Reading an antibody interface, change by change

The target is a DUF5659 domain-containing protein from Pricia sp., possibly just one domain of it. Its site combines helical surfaces with neighbouring strands and loops.

Target sequence: MYTTSDTALATFLIVSGYPLQGIDYSRPRFKFLFSDSPELKEIASQYIAGRALTEPISFNRINKKVLRILRQQIQWGED

Starting antibody Fv: VH: QVQLQESGPGLVKPSETLSLTCSISGVPISDYQWSWIRQSPGKGLEWIGYITFTGRTNYNPSLKSRLTISVDTSKNQFSLKITSVTAADTAVYYCASADIIFALYFDYWGQGTPVTVSS VL: EIVLTQSPATLSVSPGGRASLSCRASQSVSNYLSWYQQKPGQAPRLVIYGASNRATDISPRFSGSRSGTDFNLTISRMQSGDFAVYFCQQSVDGRYTFGQGTKLEIK

Predicted complex (target, then binder):
């Protein structure tokens, strides 16, 4: 599993075509969970290096959805 | 209202290329992962692959060498090409959507378009 | 590759009865298992997602459950519209496989 607590990185991975596998809400910080791969790691490294490019309206819309999921602590498959 | 509509030739000759298009309306193309899924009596439902609005693809490994999935965001369309088709590619082809964030199930489906591979 | 094995292939149930359909995954899929209903000439329709959550507008007569890698779909008080083919589907790692289906027919 690839994990991050950086919401903007998680959103960038999602809009880049890497679906979220889940969210771990445990303390001290929540973690976004992704399927690890060399491809994903390369995209993540581009983000970390300040070289990420994305369409800004789409990024903002998906980021808002991710923030709503966090606020409501939604998990896929949970009651 | 969300609509997905498959279009393309219903008959393809062996060894040629199967080519289909899915037209999308009623949702933002960037909110979903866009899949092709086919169904045949012999193999049931089989996921072919997906694309997102950025052009990122993920293909079923069993078909990967023959697949191309493309997206045209200006037309709200995505397409499927399968090269070197055989009778095993005869199926009803669906386009379908999954939420881009979790992508765990398919929300919207096209009506399906039958494709026959025959001489 | 994760294989989903559904049983039985065909299940005969009287109207008003109860049906229980099984789907077994060849390895762990966590709760990432969905059930679809398909009637002749139609696309599949989502019934259950996340192993046990009903999709929008799905009757409470439908319920899903999980025990390890074994998943069940239960339909209580069968109505005419419930007789169809049912498929399970897993979605681990951005890849998707479907079970071969269970045909639920009138006894």

Numbering runs sequentially along each chain. Antibody residues are marked VH or VL; unmarked residues belong to the target. All structures and outcomes here are computed predictions, with no experiment behind them.

At the start, CDR-H1 faces R61 and K65, CDR-H2 lies along V15 to Y18, CDR-H3 reaches from I14 to W76, and VL meets Q21, S35 and W76. Each round modifies the parent, the best design so far.

1. Might VH D31P + F102I make the antibody a weaker binder? Prediction: yes, far weaker. In the parent, VH D31 in CDR-H1 forms salt bridges with R61 and K65, and VH F102 in CDR-H3 rests against I69 and W76. The variant cannot be placed reliably on the target. Losing the charge, the ring or both could be responsible.

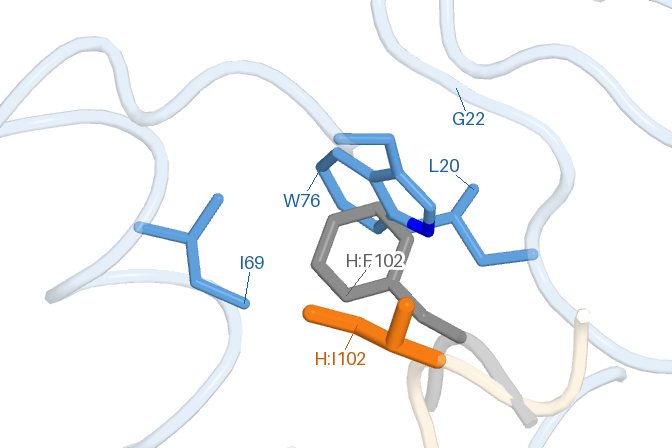
VH F102I near L20, G22, I69 and W76, with the old side chain gray, the new one orange and target residues blue. In every panel, a dashed line is a polar contact in that particular model; some don't hold up in repeat predictions, and the text doesn't count them.

2. Is the VH P28S + R56K variant a weaker or stronger partner? Prediction: stronger, it appears. In CDR-H1, serine hydrogen-bonds to R61, which proline only touched. In CDR-H2, lysine gives up arginine's S16 contact and Y18 hydrogen bond, but stays against G17 and Y18 and forms a salt bridge with E39. Either new polar pairing may help. This becomes the parent.

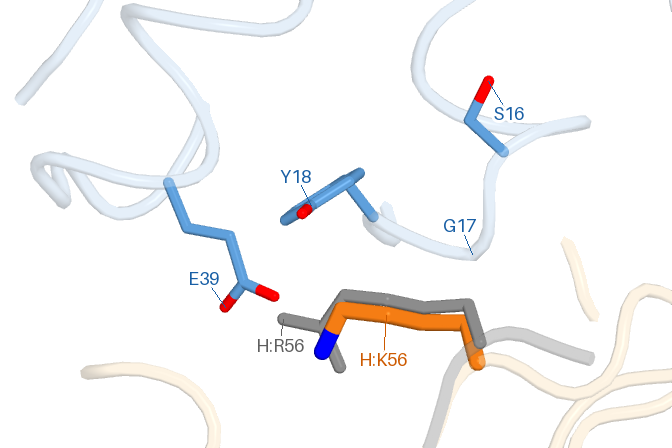
VH R56K beside S16, G17, Y18 and E39.

3. Does VH D31E + I101L + Y105F leave binding intact? Prediction: no, it impairs binding severely. No dependable complex emerges, although each change looks conservative. Glutamate lengthens the acid facing R61 and K65, leucine shifts the branching of VH I101, which nestles among I14, L20, I62, K65 and I69, and phenylalanine removes a hydroxyl near W76. Shape may matter as much as chemical class.

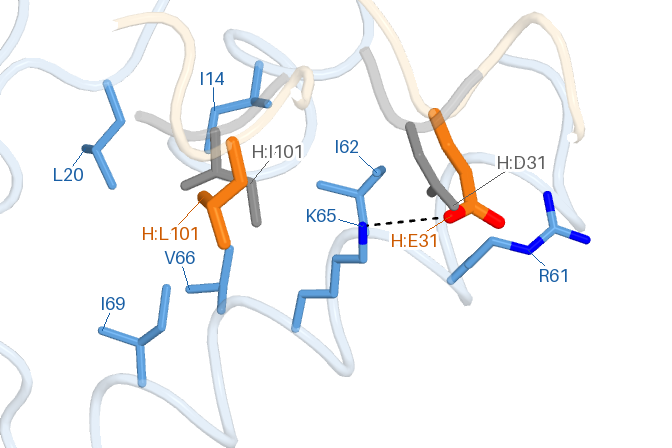
VH I101L + D31E with I14, L20, R61, I62, K65 and I69.

4. Would VH A103W + VL V92Y + G94H weaken binding? Prediction: not weaker, just about equivalent. Tryptophan keeps alanine's P19 contact and hydrogen-bonds to the L20 backbone. In CDR-L3, histidine reaches P19 and bonds to Q21, while tyrosine finds no lasting partner. However, VH I101 loses its contacts with I14 and L20, including a backbone hydrogen bond, so gains and losses may cancel. The parent stays.

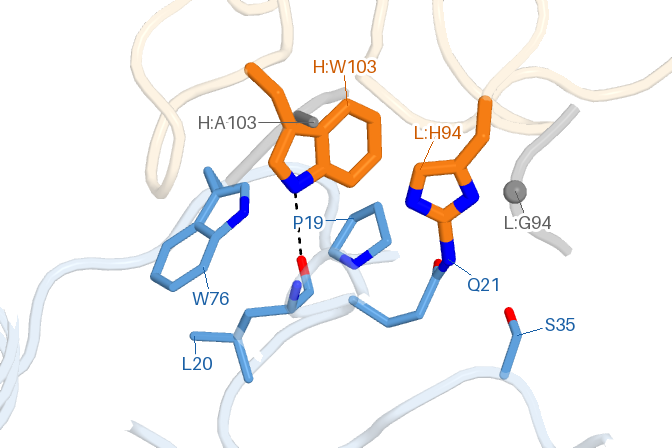
VH A103W + VL G94H around P19, L20 and Q21.

5. Is VH D31W + F53S a weaker or stronger partner? Prediction: much weaker, it appears. Tryptophan puts a bulky neutral ring where aspartate paired with R61 and K65, and serine removes the CDR-H2 ring lying against S58. The model finds no convincing binding position, and the two effects cannot be separated.

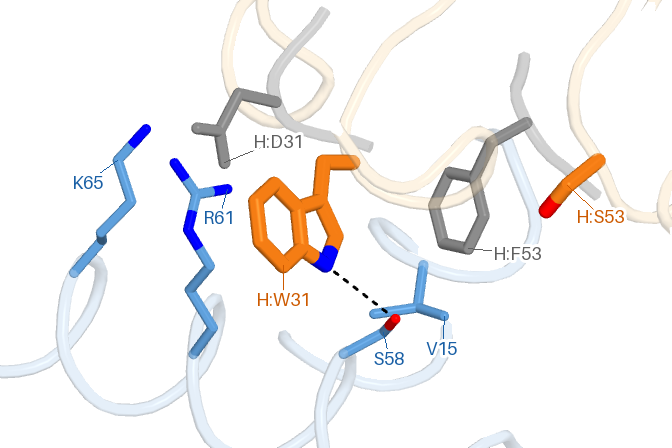
VH D31W + F53S facing V15, S58, R61 and K65.

6. Does binding survive VH L104Y + VL Y32V? Prediction: no, it suffers badly. The new CDR-H3 tyrosine trades leucine's W76 contact for Q21, bonding to its backbone. In CDR-L1, valine loses the old tyrosine's Q21 backbone bond and its contacts with Q21 and W76. Both positions thus let go of W76, a plausible cost.

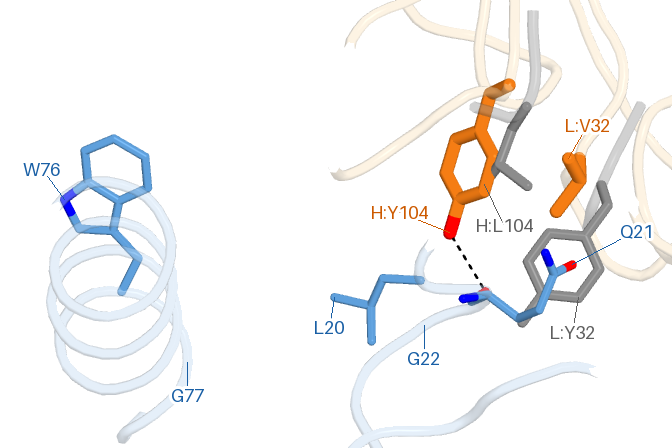
VH L104Y + VL Y32V near Q21 and W76.

7. Could VH I100F + VL Y49D + G50S make a weaker binder? Prediction: yes, much weaker. Phenylalanine extends this CDR-H3 contact from I62 to I14 and V15. Meanwhile, the framework aspartate loses tyrosine's W76 contact, and serine loses glycine's glancing one in CDR-L2. A crowding ring or an acid near the target's acidic tail might hurt; extra contacts do not guarantee a gain.

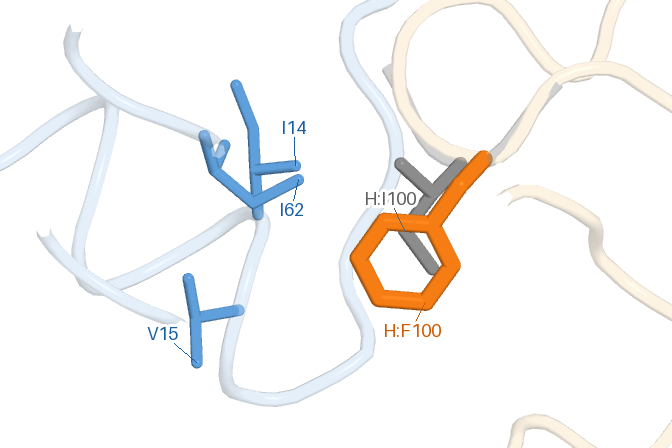
VH I100F against I14, V15 and I62.

8. Is the VL Y32H variant weaker or stronger? Prediction: apparently neither. Histidine, like tyrosine, hydrogen-bonds to the Q21 backbone and lies against Q21 and W76. A smaller polar ring seems able to do the same job, despite some contacts shifting elsewhere. The parent keeps its tyrosine.

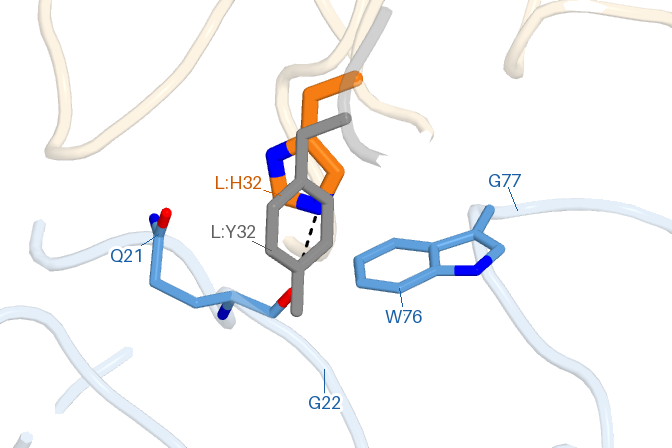
VL Y32H beside Q21, G22, W76 and G77.

9. Does VH I101F leave binding intact? Prediction: no, it impairs binding severely. Isoleucine fills the largely hydrophobic hollow between I14, L20, I62, K65 and I69, while its backbone bonds to that of L20. With phenylalanine, no reliable arrangement is found. This lone change suggests that the hollow is too tight for a rigid ring.

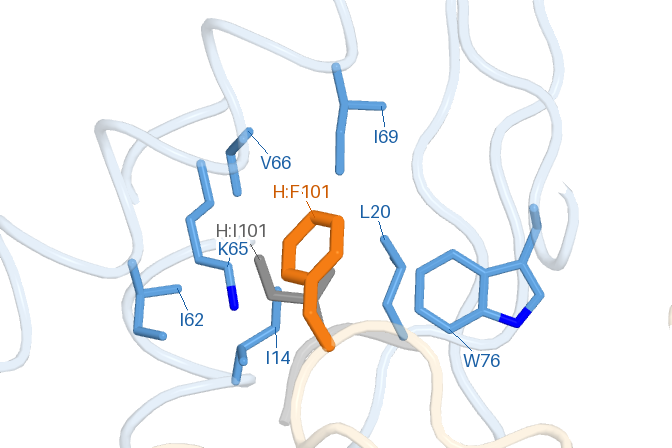
VH I101F among I14, L20, I62, K65 and I69.

10. Might VH K56F + VL Y32F weaken the interaction? Prediction: yes, a weaker binder. The VH phenylalanine covers S16, G17 and Y18 but cannot pair with E39. The VL phenylalanine still touches Q21 but, lacking a hydroxyl, loses the backbone hydrogen bond; its W76 contact also goes. Either polar loss could explain the decline.

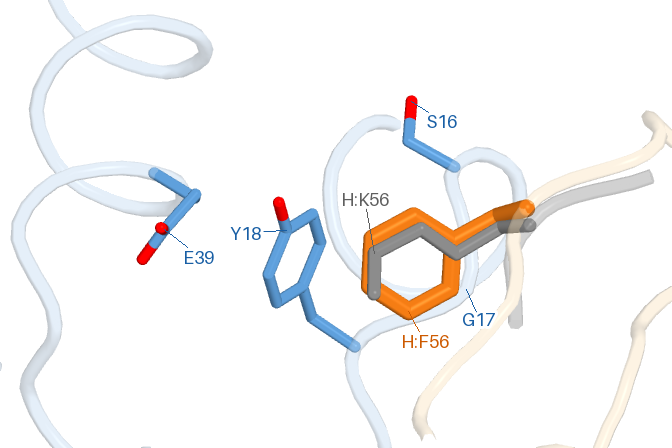
VH K56F beside S16, G17, Y18 and E39.

11. Is VH K56V a weaker or stronger partner? Prediction: weaker, it appears. Valine touches S16 and G17 but loses lysine's Y18 contact and E39 salt bridge. Since nothing else is changed, the position seems to favor a long, positively charged side chain.

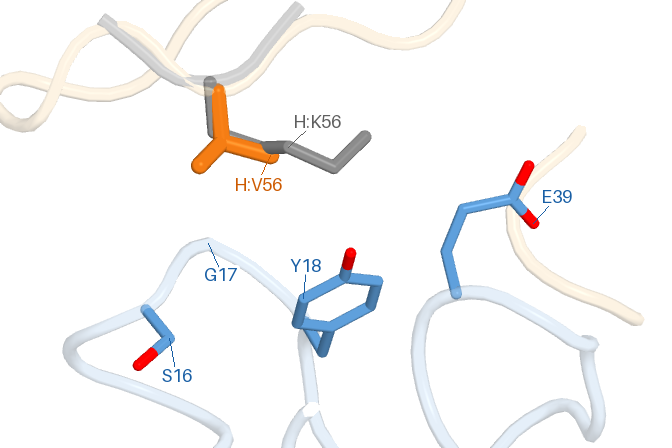
VH K56V with S16, G17, Y18 and E39.

12. Is binding preserved with VH T52Q + F53V + F102Y? Prediction: no, it drops sharply. In CDR-H2, a longer side chain replaces threonine against G17, and valine removes the ring at S58. Tyrosine adds a hydroxyl to a ring surrounded by L20, G22, I23, I69 and W76. The complex is too uncertain to show which change is at fault.

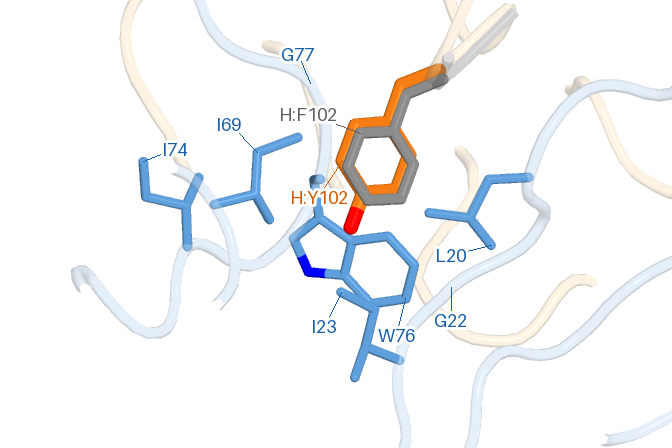
VH F102Y near L20, G22, I23, I69 and W76.

13. Would VH F102R make a weaker binder? Prediction: yes, weaker. Arginine retains W76 but loses phenylalanine's contacts with L20, G22, I23 and I69, and the VL hold on Q21 loosens. A flexible, charged side chain probably fills this greasy patch less well than a flat hydrophobic ring.

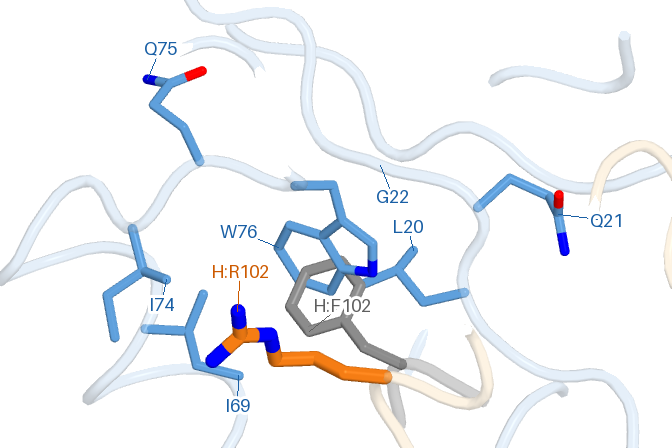
VH F102R near L20, G22, I69 and W76.

14. Is the VL D93S variant weaker or stronger? Prediction: apparently neither. In this parent, the CDR-L3 aspartate only brushes Q21 and S35. Serine makes a hydrogen bond to S35 through its backbone, with no clear benefit. The acid seems dispensable, but the change is not carried forward.

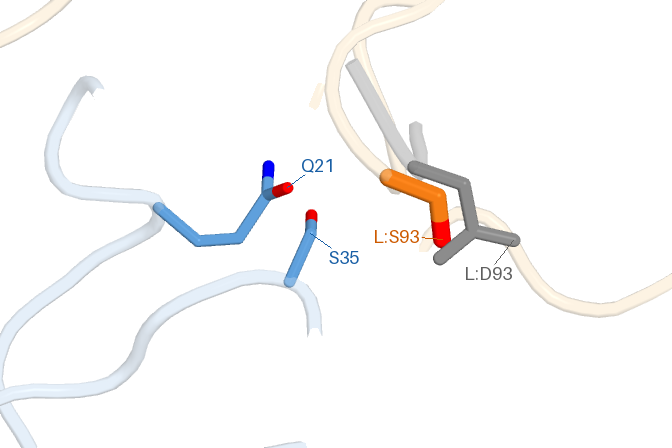
VL D93S beside Q21 and S35.

15. Does VH Y50S + VL S91P + V92F leave binding intact? Prediction: yes, essentially untouched. The CDR-H2 serine loses tyrosine's hydrogen bond to the G17 backbone. In CDR-L3, proline loses a backbone bond to Q21, and phenylalanine, like valine, only grazes Q21. VH F53 regains a V15 contact, but the contacts do not readily explain the tolerance. The parent stays.

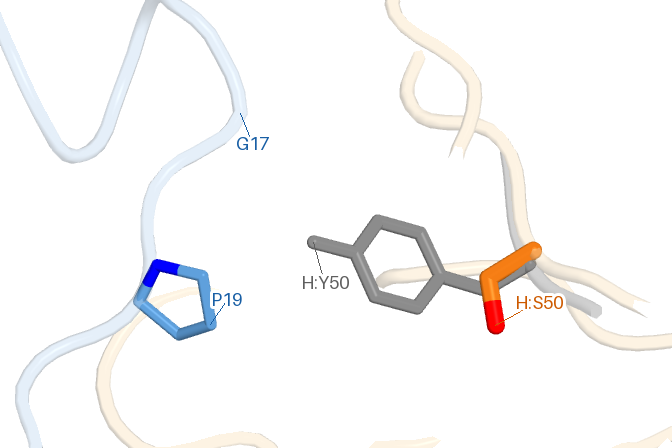
VH Y50S near G17 and P19.

16. Might VL S30R + Y32K + Y49L weaken binding? Prediction: not weaker; stronger, in fact. Lysine keeps tyrosine's bond to the Q21 backbone and adds one to its side chain. Arginine, also in CDR-L1, skims M1 and Q21, which serine did not reach. Lysine and leucine both give up W76 contacts. Better bonding to Q21, or positive charge near an acidic tail, may compensate. All three changes enter the new parent.

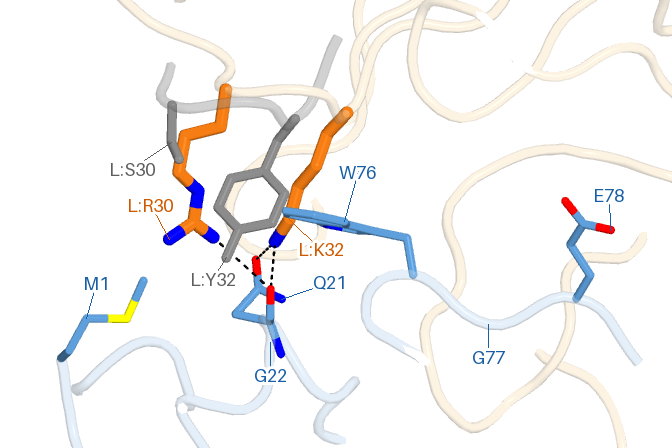
VL Y32K + S30R with M1, Q21, W76 and E78.

17. Is VH L104I + VL K32N + S91T a weaker or stronger partner? Prediction: weaker, it appears. Isoleucine keeps W76 and adds Q21, asparagine retains lysine's hydrogen bonds to Q21 and touches W76, and threonine gains a backbone bond to Q21. These local contacts do not explain the decline. It may reflect the lost charge, or more distant losses: VH S28 with R61, VH S30 with S58 and VH F53 with V15.

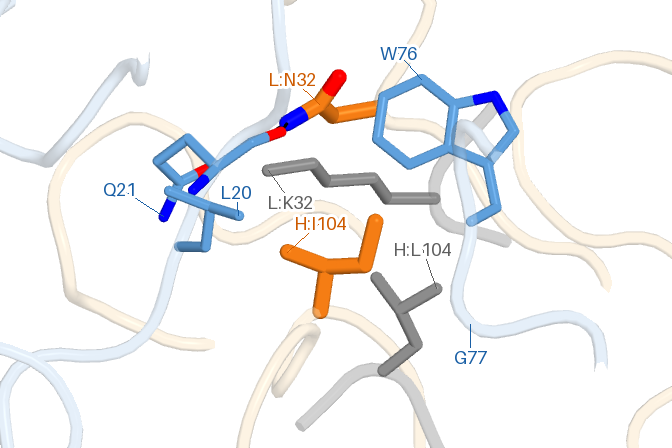
VL K32N + VH L104I around L20, Q21, W76 and G77.

18. Does VH L104N leave binding intact? Prediction: yes, and it improves it. Leucine lay against W76, whereas asparagine hydrogen-bonds to its backbone. VL K32 loses its bond to the Q21 side chain, yet the design gains overall. A compact amide seems to suit this loop's backbone better than a hydrocarbon does. The change is kept.

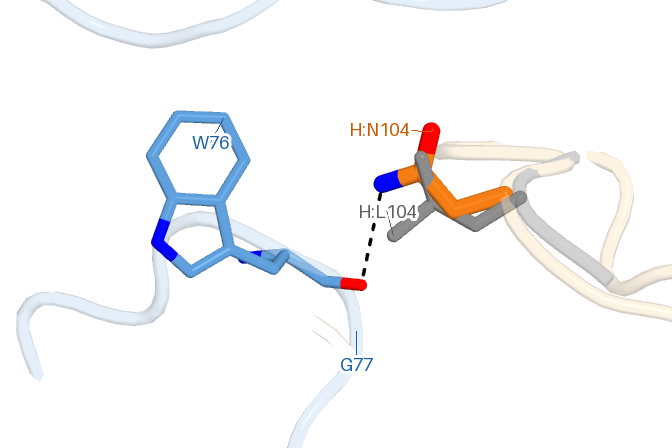
VH L104N beside W76 and G77.

The best design carries VH P28S + R56K + L104N and VL S30R + Y32K + Y49L. It is predicted to bind far better than the start, with a confidently modelled interface.

Final design: VH: QVQLQESGPGLVKPSETLSLTCSISGVSISDYQWSWIRQSPGKGLEWIGYITFTGKTNYNPSLKSRLTISVDTSKNQFSLKITSVTAADTAVYYCASADIIFANYFDYWGQGTPVTVSS VL: EIVLTQSPATLSVSPGGRASLSCRASQSVRNKLSWYQQKPGQAPRLVILGASNRATDISPRFSGSRSGTDFNLTISRMQSGDFAVYFCQQSVDGRYTFGQGTKLEIK

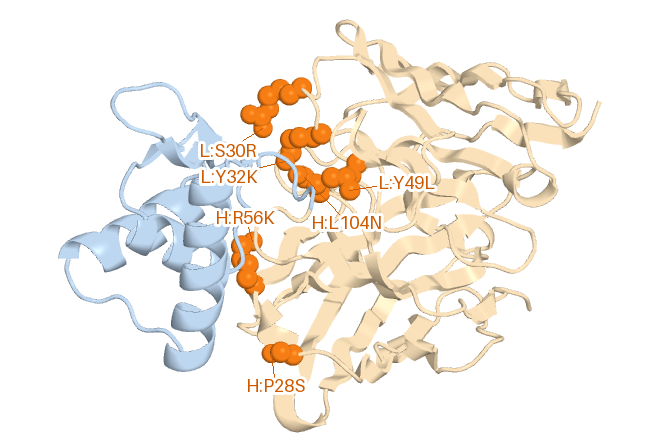
The final complex, with the target pale blue, the antibody pale orange and side chains that differ from the start as orange spheres.

What does this target want? The predictions favor a hydrophobic CDR-H3 core: isoleucine at VH 101 in the hollow by I14, L20 and I62, and phenylalanine at VH 102 against L20, I69 and W76. A ring at the first position or arginine at the second is best avoided.

Around that core, they favor polar partners: asparagine at VH 104 for the W76 backbone, and a hydrogen-bond donor such as lysine, tyrosine or histidine at VL 32 for the Q21 backbone. Lysine is preferred to valine at VH 56 beside Y18, although its E39 salt bridge is absent from the final model. Serines at VH 28 and 30 bond to R61, and VH D31 pairs with R61 and K65. That aspartate and VH F53 look worth keeping, since every variant replacing either fares far worse, though always alongside other changes.

VH 50 and CDR-L3 appear more forgiving, but the changes tried there bring no predicted gain. Overall, the models favor a close fit and well-placed polar groups over added bulk.